# Refining a minibinder against ZapA

ZapA is a bacterial cell division protein that associates with FtsZ; this one comes from Pseudomonadota. Its binding site runs from strands near the N-terminus across a largely hydrophobic helical surface bordered by charged residues.

Target sequence: MKVLDFSILDRKYQISCPDSEEEILKACVALVDSRMKTLKSQGKLHSTEKIAIMVALTLAKDFLMVGGANKQDNLEKISEISTKIEKALAPQDDLF

The starting design is a two-helix minibinder of 66 residues: YSIKAKGNKDMKDEIFGMVIMAIISFLMELIRAARDGKLDKEEAQKILDKFLDVLMEAVDKMENNS

Computed backbone of the complex, before any changes:
């Protein structure tokens, strides 16, 4: 196991991973950080926790759209999460 | 996998860390399963279910914090 230091939205984190997966972890963190910075730059969301949840939902939707899992049950769960987020967020974004 | 934020007691920072960990775990599990040739619809469903469960928990905490 290896412990790596990362910066995500200018916050510092230590993430542990198997030694063989160090490069994959770096790529995943870079993807996540890039998605969050892009969403933040659009100026619609200023709360970092809301930015993170939006990126997470977008990744889940992307995964479903490529046929990675059973869509029916997952779409119901994603819809429930989106509804709760809309109540916590002022403006409606491209959630669905 | 495990993630630790430095000097963090803020509820918003806790929620951010939860979501970050969930996303990274989701991606790493998918990549690992794909590399092992074990990624089928059943395995993908399990990985997605875990991801969505953590997201629901994070949203619930966010609602209680707002």
């Amino acid at each position: 196991m290896k412990v790596l230091d990362f910066s995500i939205l200018d916050r510092k984190y230590q993430i542990s991973c198997p030694d063989s997966e160090e490069e994959i972890l770096k790529a995943c963190v870079a993807l996540v950080d890039s998605r969050m910075k892009t969403l933040k730059s659009q100026g619609k969301l200023h709360s970092t926790e809301k930015i993170a949840i939006m990126v997470a939902l977008t990744l889940a939707k992307d995964f479903l759209m490529v046929g990675g899992a059973n869509k029916q049950d997952n779409l119901e769960k994603i819809s429930e999460i989106s509804t709760k987020i809309e109540k916590a967020l002022a403006p409606q974004d491209d959630l669905f | 996998y495990s993630i630790k934020a430095k000097g963090n007691k803020d509820m918003k920072d806790e929620i951010f860390g939860m979501v970050i960990m969930a996303i990274i775990s989701f991606l790493m599990e998918l990549i690992r399963a794909a590399r092992d040739g074990k990624l089928d619809k059943e395995e993908a469903q399990k990985i997605l279910d875990k991801f969505l469960d953590v997201l629901m928990e994070a949203v619930d905490k966010m609602e209680n914090n707002s």

All structures and binding effects described here are predicted by computer rather than measured. Each mutant is built on the best design so far and compared with it, and replacements always refer to the binder.

## The edges of the site

In simulations of the complex, the I3V/A5S/M56T mutant is predicted to bind about as favorably as the starting design. Val3 and Ser5 still rest against the target's Tyr13, while Thr56 gives up most of methionine's packing on the target's Glu80, Ile81 and Lys84. That packing seems dispensable, but the starting design is kept.

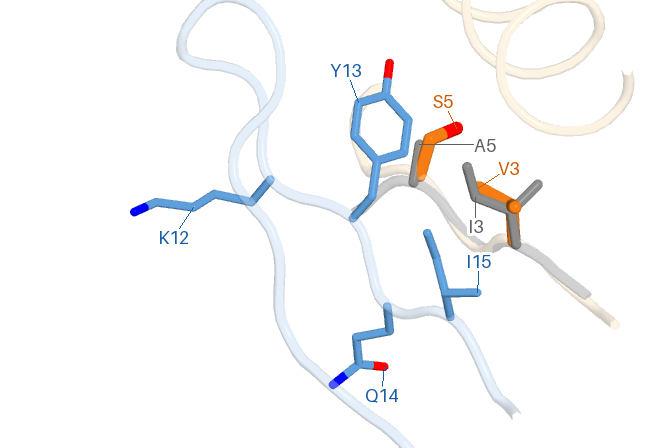
I3V and A5S near target Tyr13 and Ile15, with old side chains gray, new ones orange and target residues blue. These views use one predicted model apiece and draw its polar contacts as dashes; the text counts only contacts that most of the models share.

As a result of I3Q/I31L/E63T, predicted affinity holds. Gln3 leaves the target's strand and Thr63 loses contact with target Lys84, while Leu31 covers target Ile24 as isoleucine does. The mutant is not adopted.

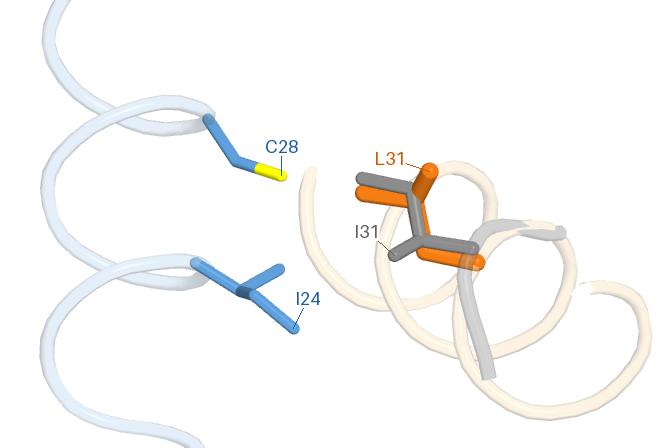
I31L beside target Ile24 and Cys28.

A5D/D49T/V59N leaves the modelled hold on the target about as it was. Thr49 cannot keep aspartate's salt bridge to target Lys77, and Asn59 retains target Lys84 but loses Ile53 and Ile85. These contacts appear to matter little, and the starting design stays.

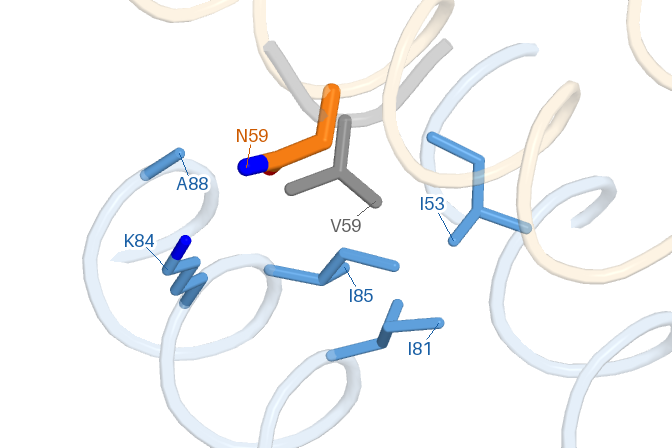
V59N among target Ile53, Lys84 and Ile85.

## The second helix and its neighbors

With A44G/L52F/M62V in place, the binder is predicted to outbind the starting design. Phe52 keeps leucine's contacts with target Lys77, Ile78 and Ile81 and adds Asn74, so the ring may fill this hollow better. Val62 shifts toward target Ile85 and Leu89, and Gly44 only grazes target Phe63. Any of these could contribute, and all are carried forward.

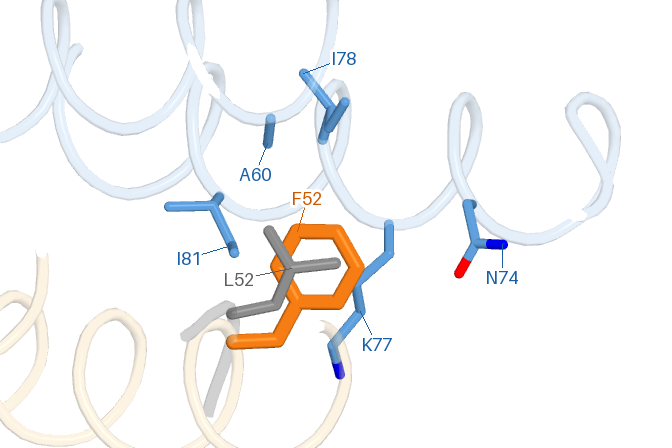
L52F among target Asn74, Lys77, Ile78 and Ile81.

The K4R/K12N mutant is computed to bind about as favorably as the best design so far and is set aside. Binder residue 4 hydrogen-bonds to target Gln14 through its backbone, which arginine supplies equally well. Asn12 takes over lysine's packing against target Glu49.

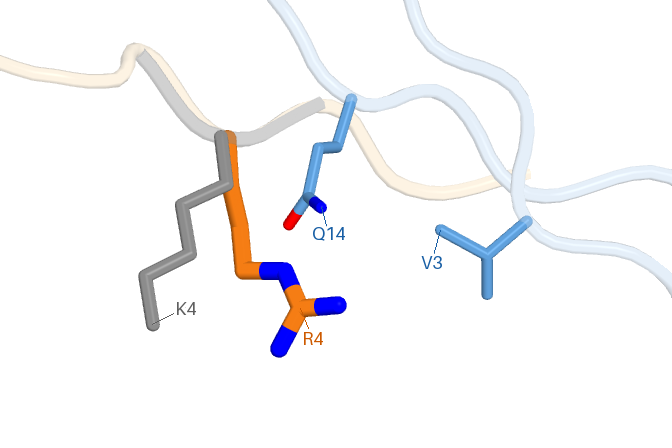
K4R near target Val3 and Gln14.

As a result of A34R/V59A, predicted affinity increases, and both replacements are kept. Binder residue 34 has no lasting target contact before or after. Ala59 loses target Ile53 and Ile85, but the binder's Ala58 now reaches Ile53 and its Phe52 reaches target Ala60. A smaller side chain may let the helix settle closer.

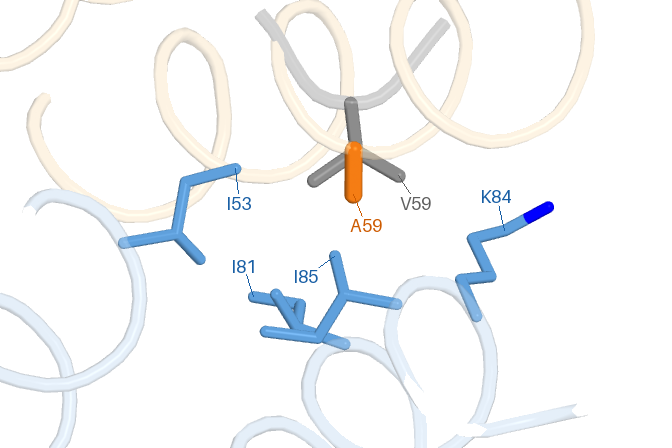
V59A facing target Ile53, Lys84 and Ile85.

Q45N/A59H leaves the modelled hold far looser than that of the best design so far. Asn45 preserves the hydrogen bond to target Asn74 and adds one to the backbone of target Asn70. His59 reaches target Ile85, while the binder's Ala58 loses target Ile53. Despite the added contacts, the bulky ring may wedge the helix away.

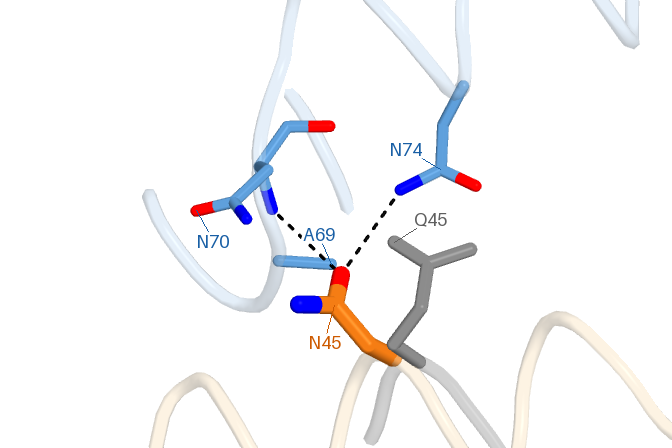
Q45N beside target Ala69, Asn70 and Asn74.

## The central hydrophobic surface

With I20N/I24A/A58V/D60F in place, the binder is expected to underperform the best design so far. Polar Asn20 loses target Met36, Ala24 no longer reaches target Cys28 and Val29, and Val58 only brushes target Ile53. Phe60 forfeits the salt bridge to target Lys84. Thinner hydrophobic packing is a plausible cause, though no replacement is tested alone.

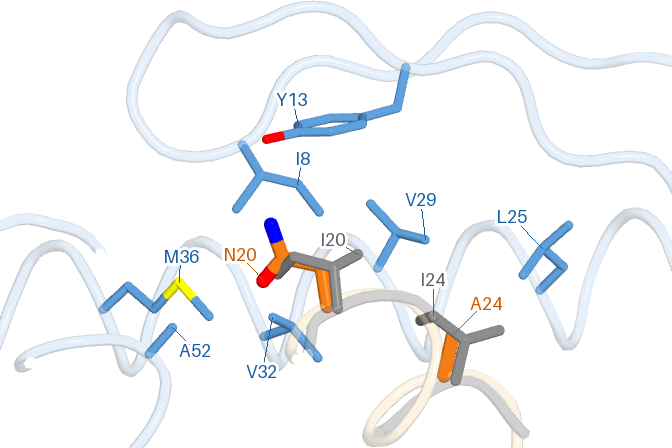
I20N and I24A near target Ile8, Val29 and Met36.

In simulations, the R32N/F51V/M56Y/E63T mutant is predicted to bind less favorably than the best design so far. Val51 falls short of target Ala56 and Ala60, small residues that leave room for phenylalanine. Asn32 and Thr63 give up salt bridges to target Glu21 and Lys84, respectively. Hydrogen bonds from Asn32 to Glu21 and from Tyr56 to target Glu80 apparently do not compensate.

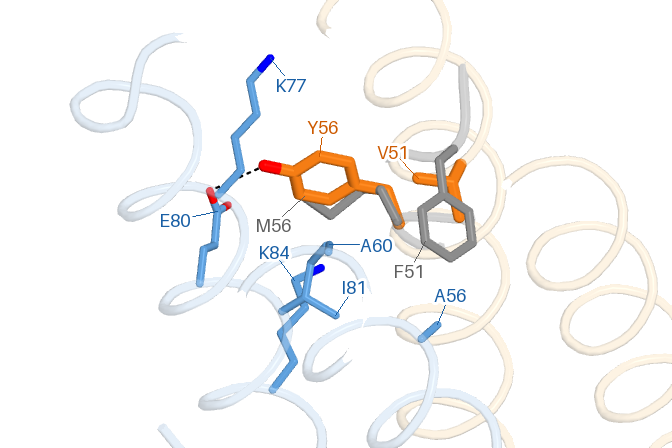
M56Y and F51V near target Ala56, Ala60 and Glu80.

As a result of I3V/G7D/I24M/S66Q, computed affinity rises, and this mutant becomes the best design so far. Met24 keeps isoleucine's contacts with target Cys28 and Val29 and extends to Ile15 and Leu25, suggesting that a long, flexible chain suits this pocket. Val3 and Asp7 make no lasting target contact, and Gln66 skims target Lys50. The binder's Ser2 loses its hydrogen bonds to target Ser16, so that attachment seems optional.

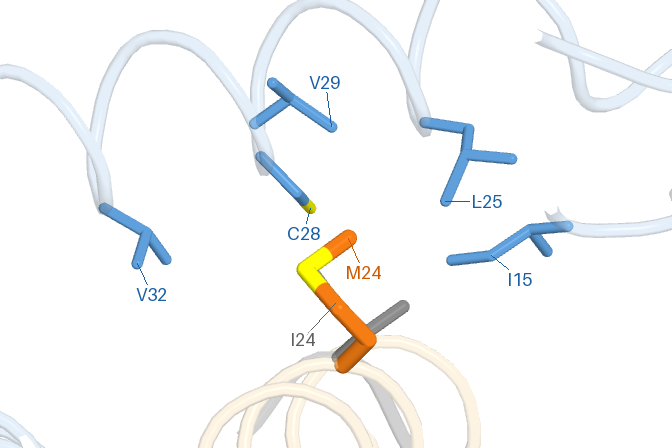
I24M among target Ile15, Leu25, Cys28 and Val29.

K12Y/I23Q/Q66R leaves the predicted hold looser than that of the best design so far. Tyr12 stays against target Glu49, and Arg66 meets target Ala88. Gln23 keeps isoleucine's packing on target Val32 and Ala56 and hydrogen-bonds to the backbone of target Ala52. Burying its amide in these nonpolar surroundings may cost more than the bond returns.

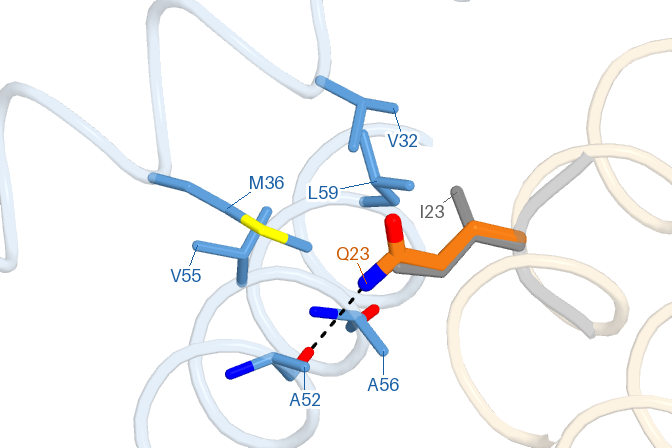
I23Q among target Val32, Ala52 and Ala56.

With I20F/R32M/F52L/A59K in place, the modelled binder falls far behind the best design so far. Leu52 retains only target Lys77, losing Ala60, Asn74 and Ile78, and Met32 cannot form a salt bridge with target Glu21. Lys59 brings bulk and a like charge next to target Lys84. Phe20 trades target Tyr13 for Ile15 and Val32. Several of these changes may add up.

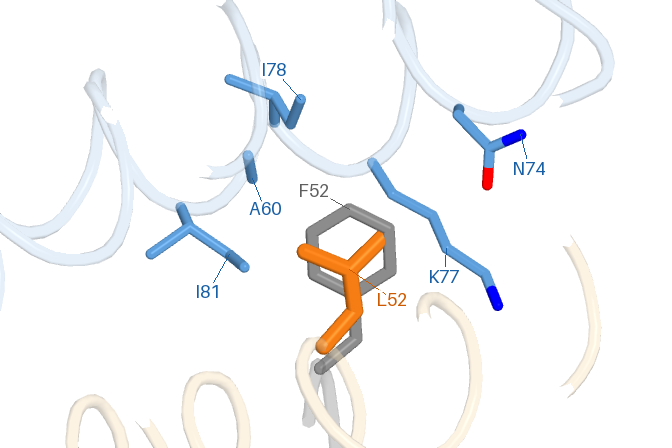
F52L near target Ala60, Asn74, Lys77 and Ile78.

## Around the target's Ala60, Phe63 and Asn74

The R35V/Q45L/F51T mutant is computed to bind far less favorably than the best design so far. Val35 drops the salt bridge to target Glu21, and Leu45 cannot hydrogen-bond to target Asn74. Thr51, like valine earlier, leaves target Ala56 and Ala60 without its packing. Each replacement removes an interaction, so their shares cannot be separated.

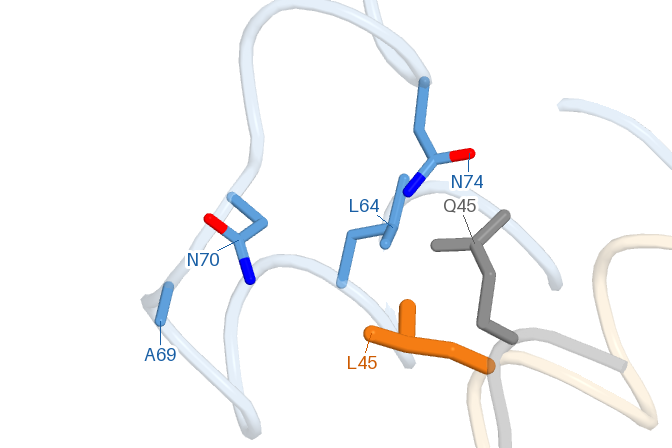
Q45L near target Leu64, Ala69 and Asn74.

As a result of F26M/L30Y/L48H/Q66H, predicted affinity drops sharply. His48 moves from target Ala60, Phe63 and Asn74 toward Leu64 and Ala69, and Met26 also loses Ala60. Tyr30 stays on target Phe63, while His66 makes no lasting contact. Weaker hydrophobic cover around Ala60 is a likely contributor.

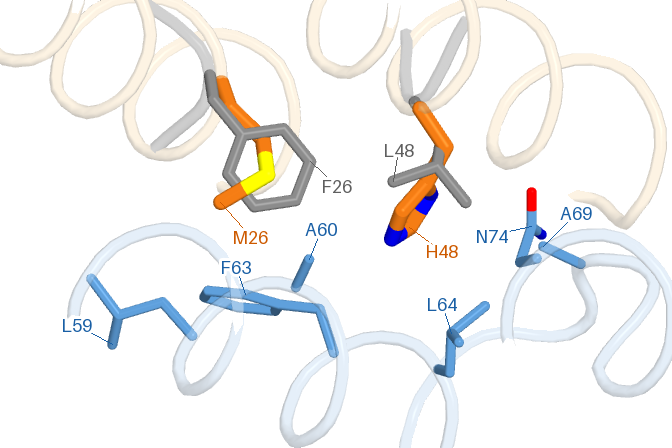
L48H and F26M around target Ala60, Phe63 and Leu64.

L48Y/F52Y/A59S leaves the computed hold looser than that of the best design so far. Tyr48 hydrogen-bonds to the backbone of target Asn74, but neither tyrosine keeps its predecessor's contact with target Ala60. Tyr52 also loses target Ile78, and Ser59 only grazes its neighbors. The polar rings may fit poorly together in this space.

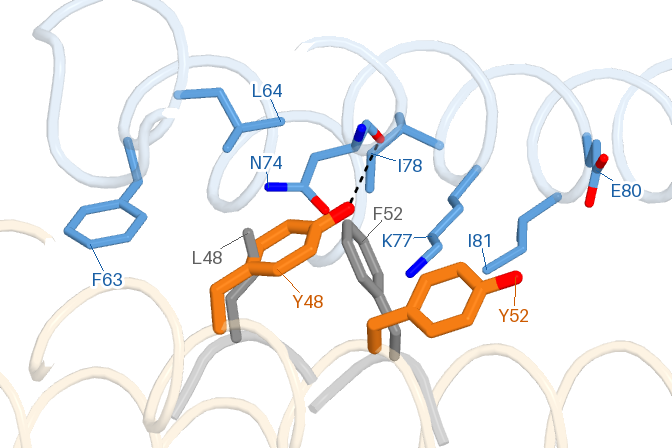
L48Y and F52Y near target Phe63, Asn74 and Ile78.

With K6L/F16M/M56T in place, the binder is predicted to roughly match the best design so far, which is retained. Met16 loses the ring's contacts with target Leu9, Arg11 and Tyr13 but keeps Thr48 and Ala52. Thr56 again sheds packing, and binder residue 6 stays clear of the target. The contacts do not explain why these losses cost so little.

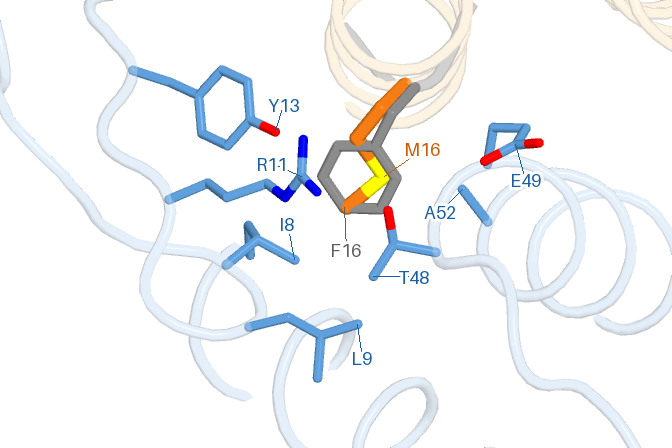
F16M near target Leu9, Tyr13, Thr48 and Ala52.

In simulations, the V19I/I31T/L48Y mutant is predicted to bind far less favorably than the best design so far. Ile19 adds contact with target Glu49, and Thr31 places a polar group against target Ile24. Tyr48 now hydrogen-bonds to the backbone of target Ala60 and Leu64, but loses target Phe63, while the binder's Phe52 loses Ala60. The larger ring may displace its neighbor.

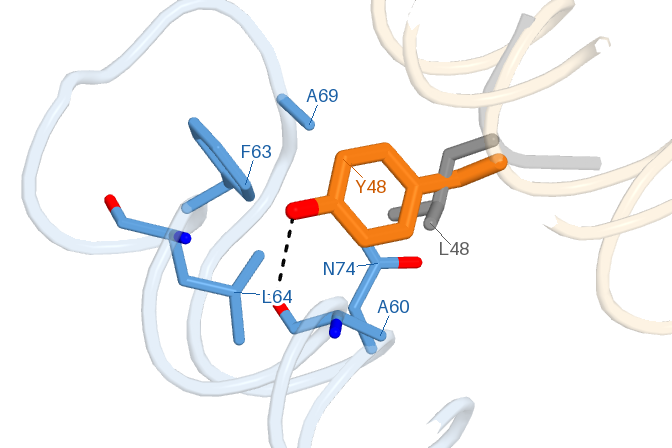
L48Y among target Ala60, Phe63 and Leu64.

## The interface as a whole

The best design overall combines A44G/L52F/M62V, A34R/V59A and I3V/G7D/I24M/S66Q. It is predicted to bind far better than the starting design, with a confidently modelled interface.

Final sequence: YSVKAKDNKDMKDEIFGMVIMAIMSFLMELIRARRDGKLDKEEGQKILDKFFDVLMEAADKVENNQ

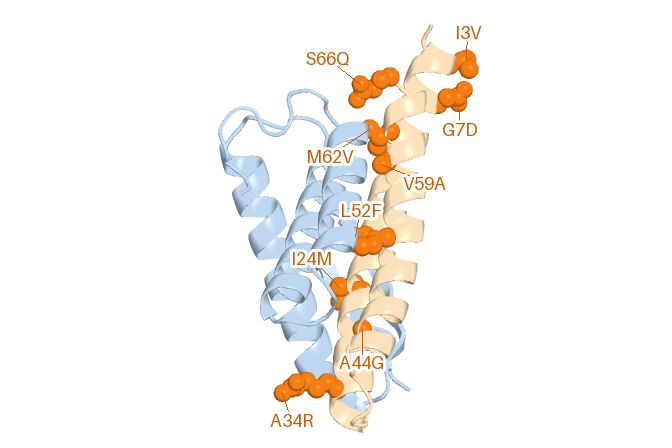
The final complex, with the target pale blue, the binder pale orange and side chains that differ from the start as orange spheres.

Because replacements come in groups, preferences at single positions are inferences. The predictions favor close hydrophobic packing on both binder helices. On the first, Met24 spans target Ile15, Leu25, Cys28 and Val29, with aliphatic Ile20 and Ile23 alongside. The binder's Phe26, Leu48, Phe51 and Phe52 surround target Ala60, while small Ala59 appears to suit the space beside target Lys84.

At the rim, the predictions favor keeping Arg32 and Arg35 opposite target Glu21, and Gln45 opposite target Asn74. The binder's N-terminal residues and positions 16 and 56 tolerate some change.

The predictions disfavor shrinking binder residue 51 or 52, placing histidine or tyrosine at 48, putting bulk at 59, and introducing amides at 20 or 23. An extra hydrogen bond does not appear to make up for disturbed hydrophobic packing.